# Design review: an antibody Fv against an Enterocloster HPr domain-containing protein

Target, the HPr domain-containing protein or one domain of it: MIKSAFSASDNQTLYRNQMKLLIQTGCKYSCRVTVDLAGRRFNAKSMMHIGDIKAGDRFELLFDGEDEIRALEEYSRVLETD

Starting Fv, with heavy (HC) and light (LC) chains each numbered sequentially: VH: QVQLQESGPGLVKPSETLSLTCTVSGFSISDSHWHWVRQAPGKGLEWLGFIYLGETTFYNTPFTSRLTISVDTSKNQFSLKLSSVTAADTAVYYCARKDKEGLDHWGQGTLVTVSS VL: EIVLTQSPDFQSVTPKEKVTITCRASQSVDSLLHWYQQKPDQSPKLLIKHASQSLSGIPSRFSGSGSGTDFTLTINSLEAEDAATYYCQQDKENLLTFGQGTKLEIK

All structures and binding changes here came from a model's predictions of each variant's interface, and none was measured.

## The HC CDR1 and CDR2 surface and LC CDR3

The first variant combined HC Y52K with LC E93N. HC Tyr52 had rested against target Ile50 and Gly51, while LC Glu93 had only grazed target Asn43, Ser46, Met48 and His49. With both swaps introduced, predicted affinity fell below that of the starting design. The model found no reliable binding pose, and neither swap could be blamed alone.

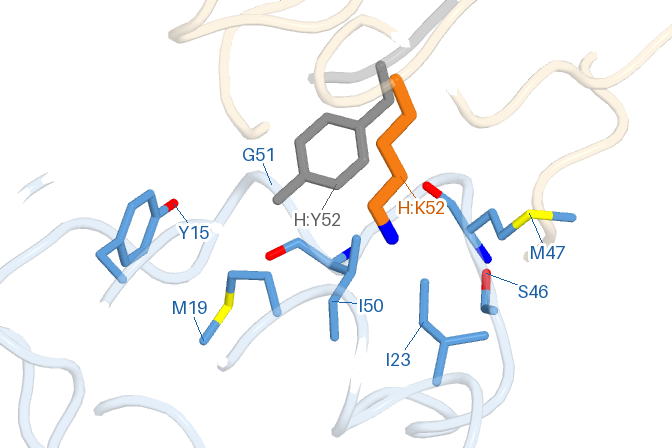
HC Y52K overlaid on the earlier pose near target Ile23, Ile50 and Gly51, with the old side chain gray, the new one orange and target residues blue. Throughout, dashed lines are the polar contacts of just the one model drawn; a bond that most other predictions lack is treated as absent in the text.

HC H33F replaced a histidine that touched target Met48 and hydrogen-bonded to the backbone of Met47 and Met48. The swap presumably made the Fv a poorer binder than the starting design. Its placement was uncertain, but a phenylalanine side chain cannot make those hydrogen bonds, which may explain the loss.

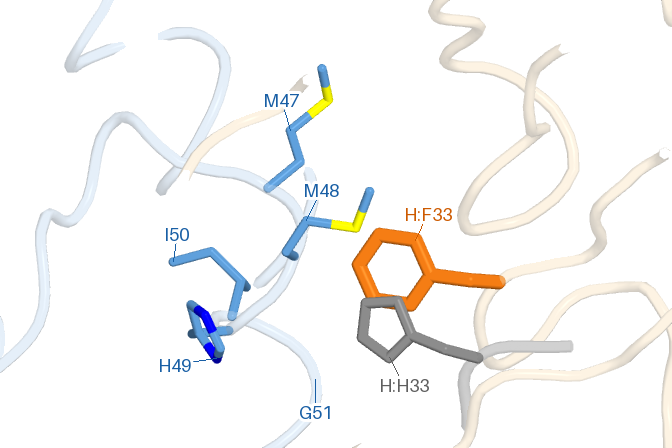
HC H33F beside target Met47, Met48 and His49.

HC Y52H changed only the tyrosine lying against target Ile50 and Gly51. Predicted binding, given this swap, dropped. No dependable pose emerged, though a smaller, more polar ring might have covered that patch less well.

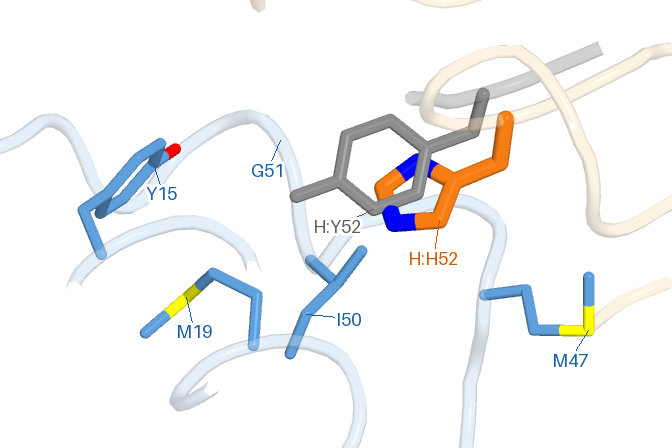
HC Y52H near target Met47, Ile50 and Gly51.

HC S30W put tryptophan in place of a serine that just brushed target Arg16. With it introduced, computed affinity fell. The complex could not be modelled with confidence, so no contacts explained the result.

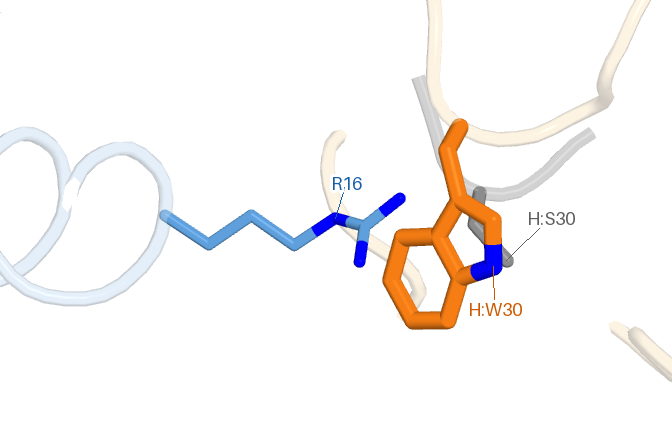
HC S30W overlaid on the earlier pose beside target Arg16.

HC F58W came with LC E93Q. HC Phe58 had leaned on target Met47, and LC Glu93 had made only glancing contacts around target Asn43. The pair was predicted to bind less well than the starting design, which remained the best design so far. With an unsettled pose and two simultaneous swaps, the cause stayed open.

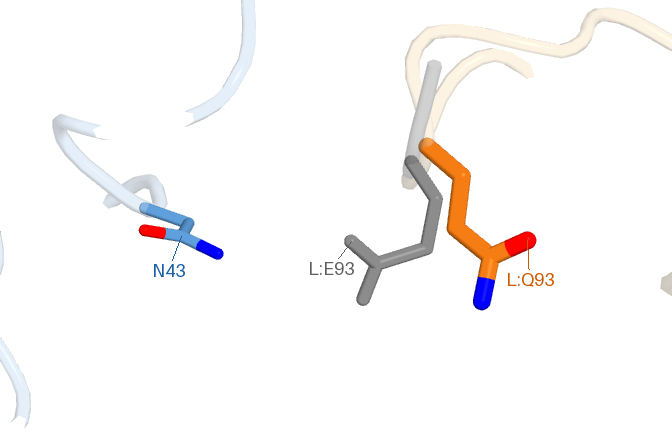
LC E93Q overlaid on the earlier pose beside target Asn43.

## The target's Lys20 helix and Lys54 loop

The next variant joined HC T56F to HC K100R. HC Thr56 had touched target Met47, and HC Lys100 had lain against target Lys54. Predicted binding, given these swaps, rose sharply, and both were carried forward in the best design so far.

HC Phe56 kept the Met47 contact and reached target Lys20 and Ile23, while HC Arg100 settled against target Asp52. HC Tyr52 gained target Ile23, and HC Leu53 shifted from target Arg16 to Met19. LC Glu93 formed a hydrogen bond to target Asn43, while the LC Lys92 backbone lost one to target His49. An aromatic ring spanning the nonpolar surface between the helix and Met47 was a plausible source of the gain, but this variant could not separate the swaps.

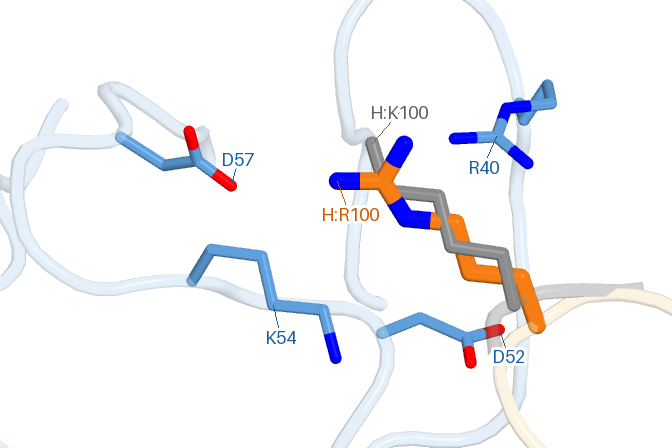
HC K100R among target Arg40, Asp52, Lys54 and Asp57.

## Around target Met47 and Met48

HC F50V shortened a side chain that contacted both target Met47 and Met48. With valine introduced, predicted affinity fell steeply. Valine still touched both methionines, and HC His33 and Ser30 picked up contacts. However, HC Asp31 lost its salt bridge to target Arg16, and target Met48 lost its packing with LC Asp91 and its backbone hydrogen bond with LC Asn94. The interface probably rearranged around the space the ring had filled.

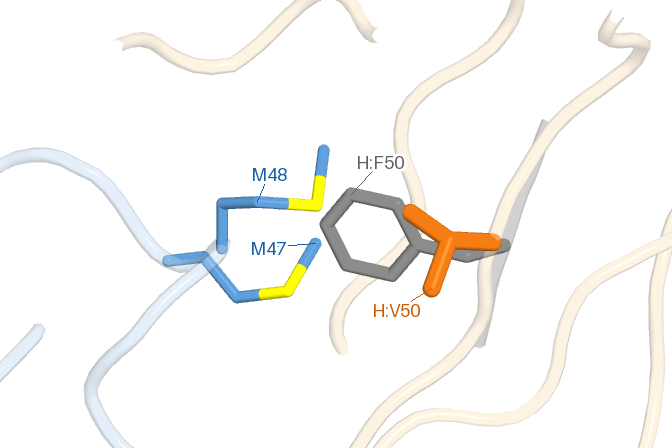
HC F50V beside target Met47 and Met48.

HC F50L replaced the same ring with a larger aliphatic side chain than valine. It presumably left the binder far inferior to the best design so far. Leucine also reached both methionines, but HC His33 lost its hydrogen bond to target Met48, and HC His35 and Phe58 came away from target Met48 and Met47, respectively. New contacts with target Gly51 and Gln24 did not compensate. Both replacements suggested that the ring's size and shape mattered beyond hydrophobicity.

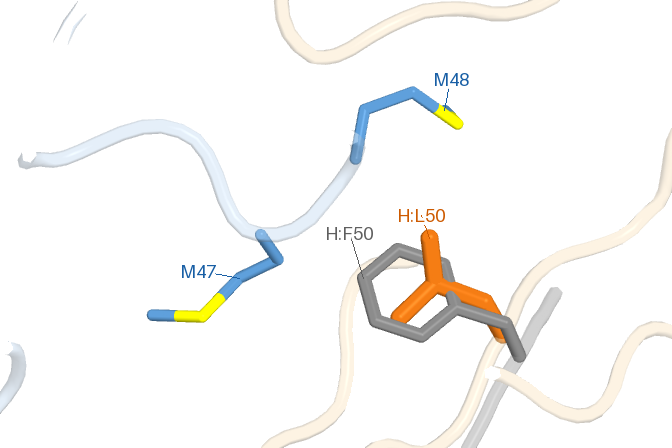
HC F50L beside target Met47 and Met48.

HC H33Q exchanged the histidine bonded to the backbone of target Met47 and Met48 for another polar residue. Modelled binding, given glutamine, dropped. The hydrogen bonds and the packing against Met48 all survived, so the contacts did not explain the loss. Holding a more flexible side chain in place may have carried a cost.

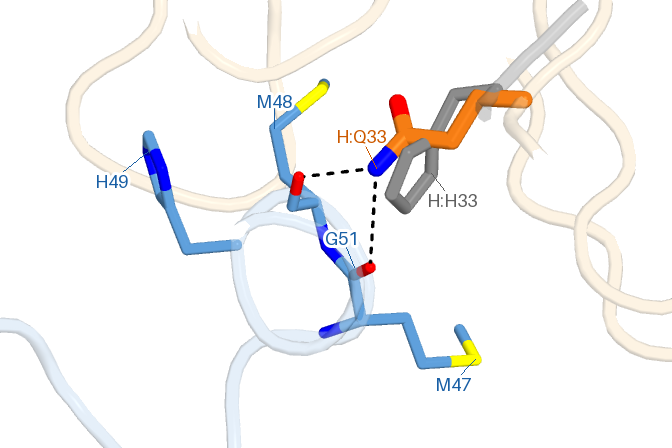
HC H33Q near target Met47, Met48, His49 and Gly51.

## The light chain's face

LC L32D placed an acid where leucine had rested on target His49. The swap was predicted to make the binder superior to the best design so far, and it was kept. LC Asp32 formed a salt bridge with target Arg40, and LC His50 moved against that arginine, although LC Asp91 lost its packing on target Met48. Pairing with the positive charge was probably worth more than leucine's contact.

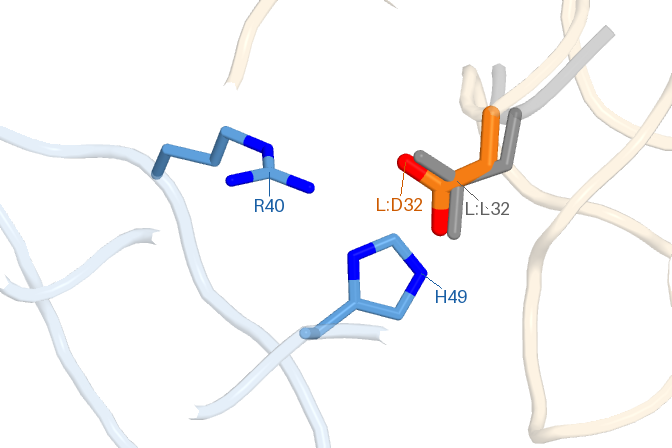
LC L32D with target Arg40 and His49.

LC N94F removed an amide that hydrogen-bonded to target Ser46 and the backbone of Met47 and Met48. With phenylalanine introduced, expected affinity fell heavily. The ring lay against Ser46 and Met47 but made none of those bonds, and HC Arg100 lost a hydrogen bond to the target Asp52 backbone. Covering the loop's polar groups without partnering them was the likely penalty.

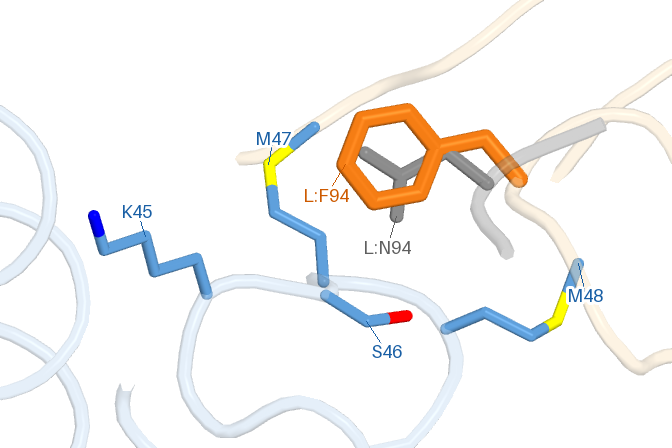
LC N94F along target Lys45, Ser46, Met47 and Met48.

## Target Ile50 to Asp57

HC R100K restored the starting lysine. By this stage the arginine touched target Asp52 and Lys54, hydrogen-bonded to the Asp52 backbone and formed a salt bridge with target Asp57. Predicted binding, given lysine, rose, and this became the best design so far.

Lysine kept the packing but neither polar interaction, and HC Asp31 lost a hydrogen bond to target Gln12. In exchange, HC Lys98 hydrogen-bonded to target His49, the HC Asp99 backbone bonded to target Lys54, and HC Leu53 regained target Arg16. Lysine may have let its neighbours sit better. The result also pointed to HC T56F as the source of the earlier joint gain.

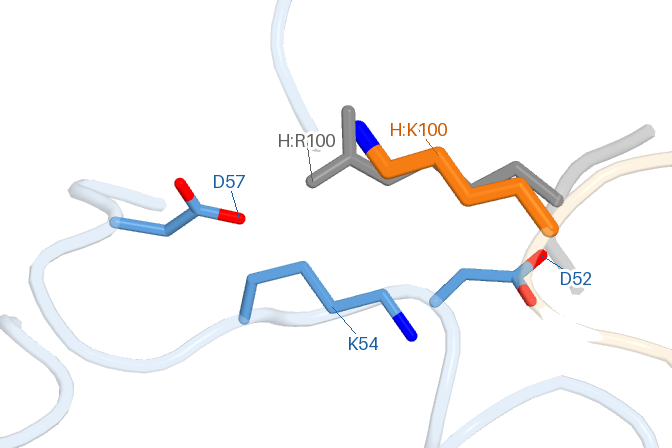
HC R100K near target Asp52, Lys54 and Asp57.

HC Y52E was paired with HC E101W. The tyrosine had covered target Ile23, Ile50 and Gly51, and the glutamate had lain against target Arg40 in a salt bridge. Together the swaps presumably made binding far weaker than in the best design so far. No trustworthy pose resulted. A charge on a nonpolar patch, the removal of a salt bridge, or both could have been responsible.

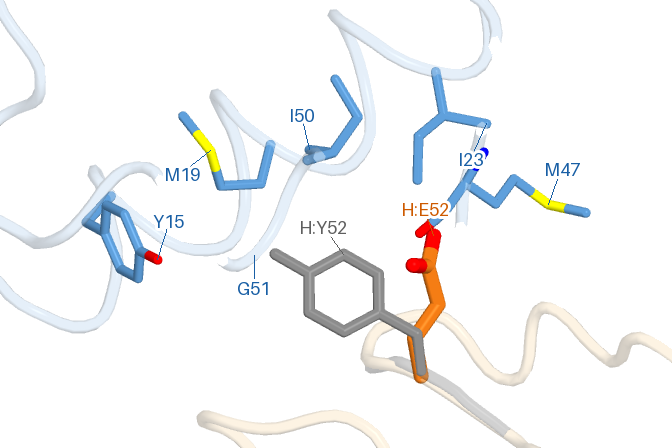
HC Y52E overlaid on the earlier pose near target Ile23, Ile50 and Gly51.

HC Y52F removed only the hydroxyl from the ring covering that patch. With this swap introduced, computed affinity fell sharply. Phenylalanine touched the same target residues, but HC Ser30 and Leu53 lost target Arg16, and HC Lys98 lost its hydrogen bond to target His49. The hydroxyl had shown no bond to the target, so it may have helped indirectly by positioning the loop.

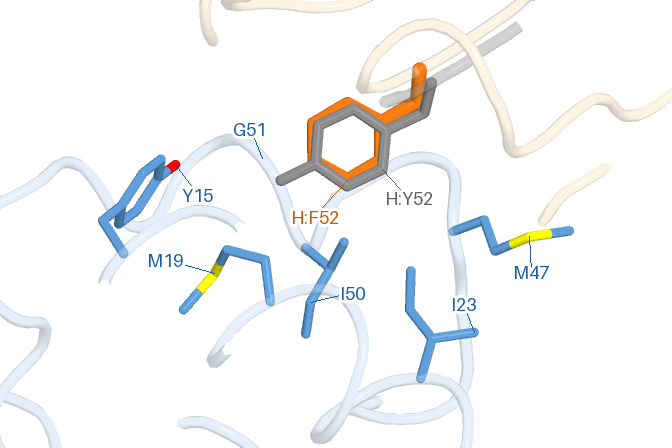
HC Y52F among target Tyr15, Met19, Ile23, Ile50 and Gly51.

## The target's arginines and Ser46 loop

HC D31G came with LC N94R. HC Asp31 had formed a salt bridge with target Arg16, and LC Asn94 had hydrogen-bonded along target Ser46 to Met48. Predicted binding, given both swaps, dropped steeply. Glycine made no consistent contact, and arginine only skimmed Ser46 and Met48. Target Met48 also traded contact with HC His35 for HC Trp47. Both swaps removed polar interactions, so either could have driven the loss.

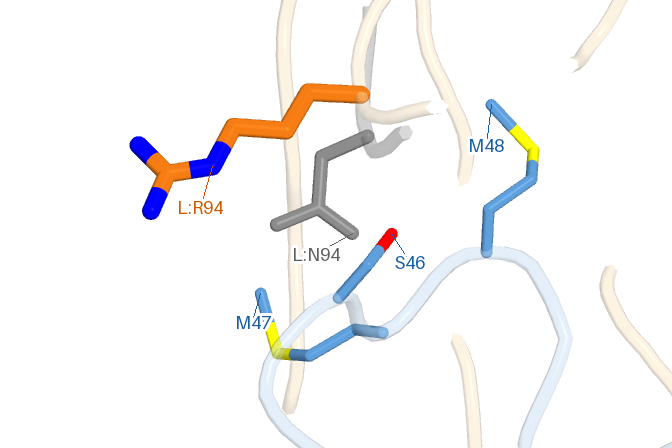
LC N94R beside target Ser46, Met47 and Met48.

LC H50Y enlarged a residue that by now only grazed target Arg40. It was predicted to leave the binder inferior to the best design so far. Tyrosine both packed against Arg40 and hydrogen-bonded to it. However, HC Asp99 came close to the like-charged target Asp52 and lost its backbone bond to target Lys54, while HC Lys100 and Ser30 lost contact with target Lys54 and Arg16, respectively. Those disturbances probably outweighed the local gain.

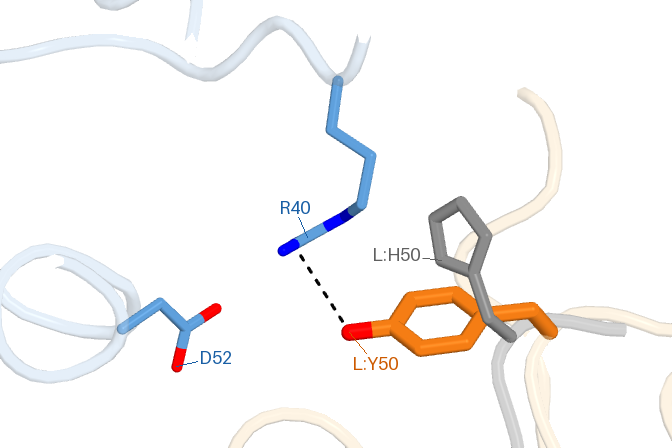
LC H50Y with target Arg40 and Asp52.

## The whole interface

The best design overall carried HC T56F and LC L32D. It had a confidently modelled interface and was predicted to bind far better than the start.

Its sequence: VH: QVQLQESGPGLVKPSETLSLTCTVSGFSISDSHWHWVRQAPGKGLEWLGFIYLGEFTFYNTPFTSRLTISVDTSKNQFSLKLSSVTAADTAVYYCARKDKEGLDHWGQGTLVTVSS VL: EIVLTQSPDFQSVTPKEKVTITCRASQSVDSDLHWYQQKPDQSPKLLIKHASQSLSGIPSRFSGSGSGTDFTLTINSLEAEDAATYYCQQDKENLLTFGQGTKLEIK

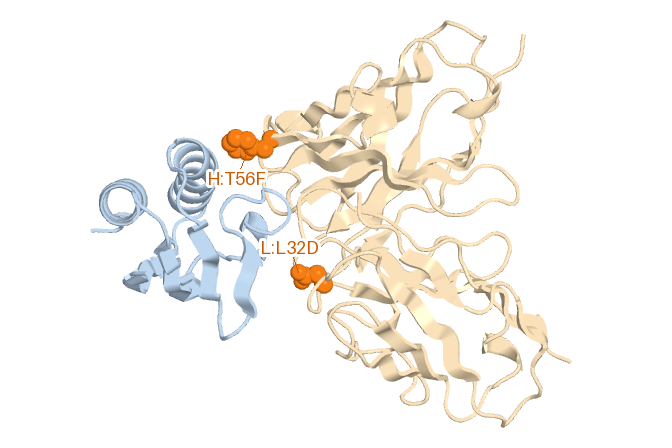
The final complex, with the target pale blue, the binder pale orange and the side chains changed by HC T56F and LC L32D as orange spheres.

The predictions favored a binder that enclosed target Met47 and Met48 while satisfying their backbone. HC Phe50 and Phe58 supplied aromatic packing, and HC His33 and LC Asn94 supplied hydrogen bonds from compact polar side chains. The adjoining surface around target Ile23 and Ile50 suited phenylalanine at HC 56 and, among the residues tried, only tyrosine at HC 52.

Around that core, the favored design matched charges: HC Asp31 with target Arg16, HC Glu55 with target Lys20, HC Lys98 with target Asp52, HC Asp99 with target Lys54, and both HC Glu101 and LC Asp32 with target Arg40. Lysine was preferred to arginine at HC 100.

The predictions argued against smaller aliphatic residues at HC 50, phenylalanine in place of either backbone partner, and tryptophan at HC 30. Even HC H33Q, HC Y52F and LC H50Y, which kept or added local contacts, lowered predicted binding, so a swap was best judged by its effect across the whole interface.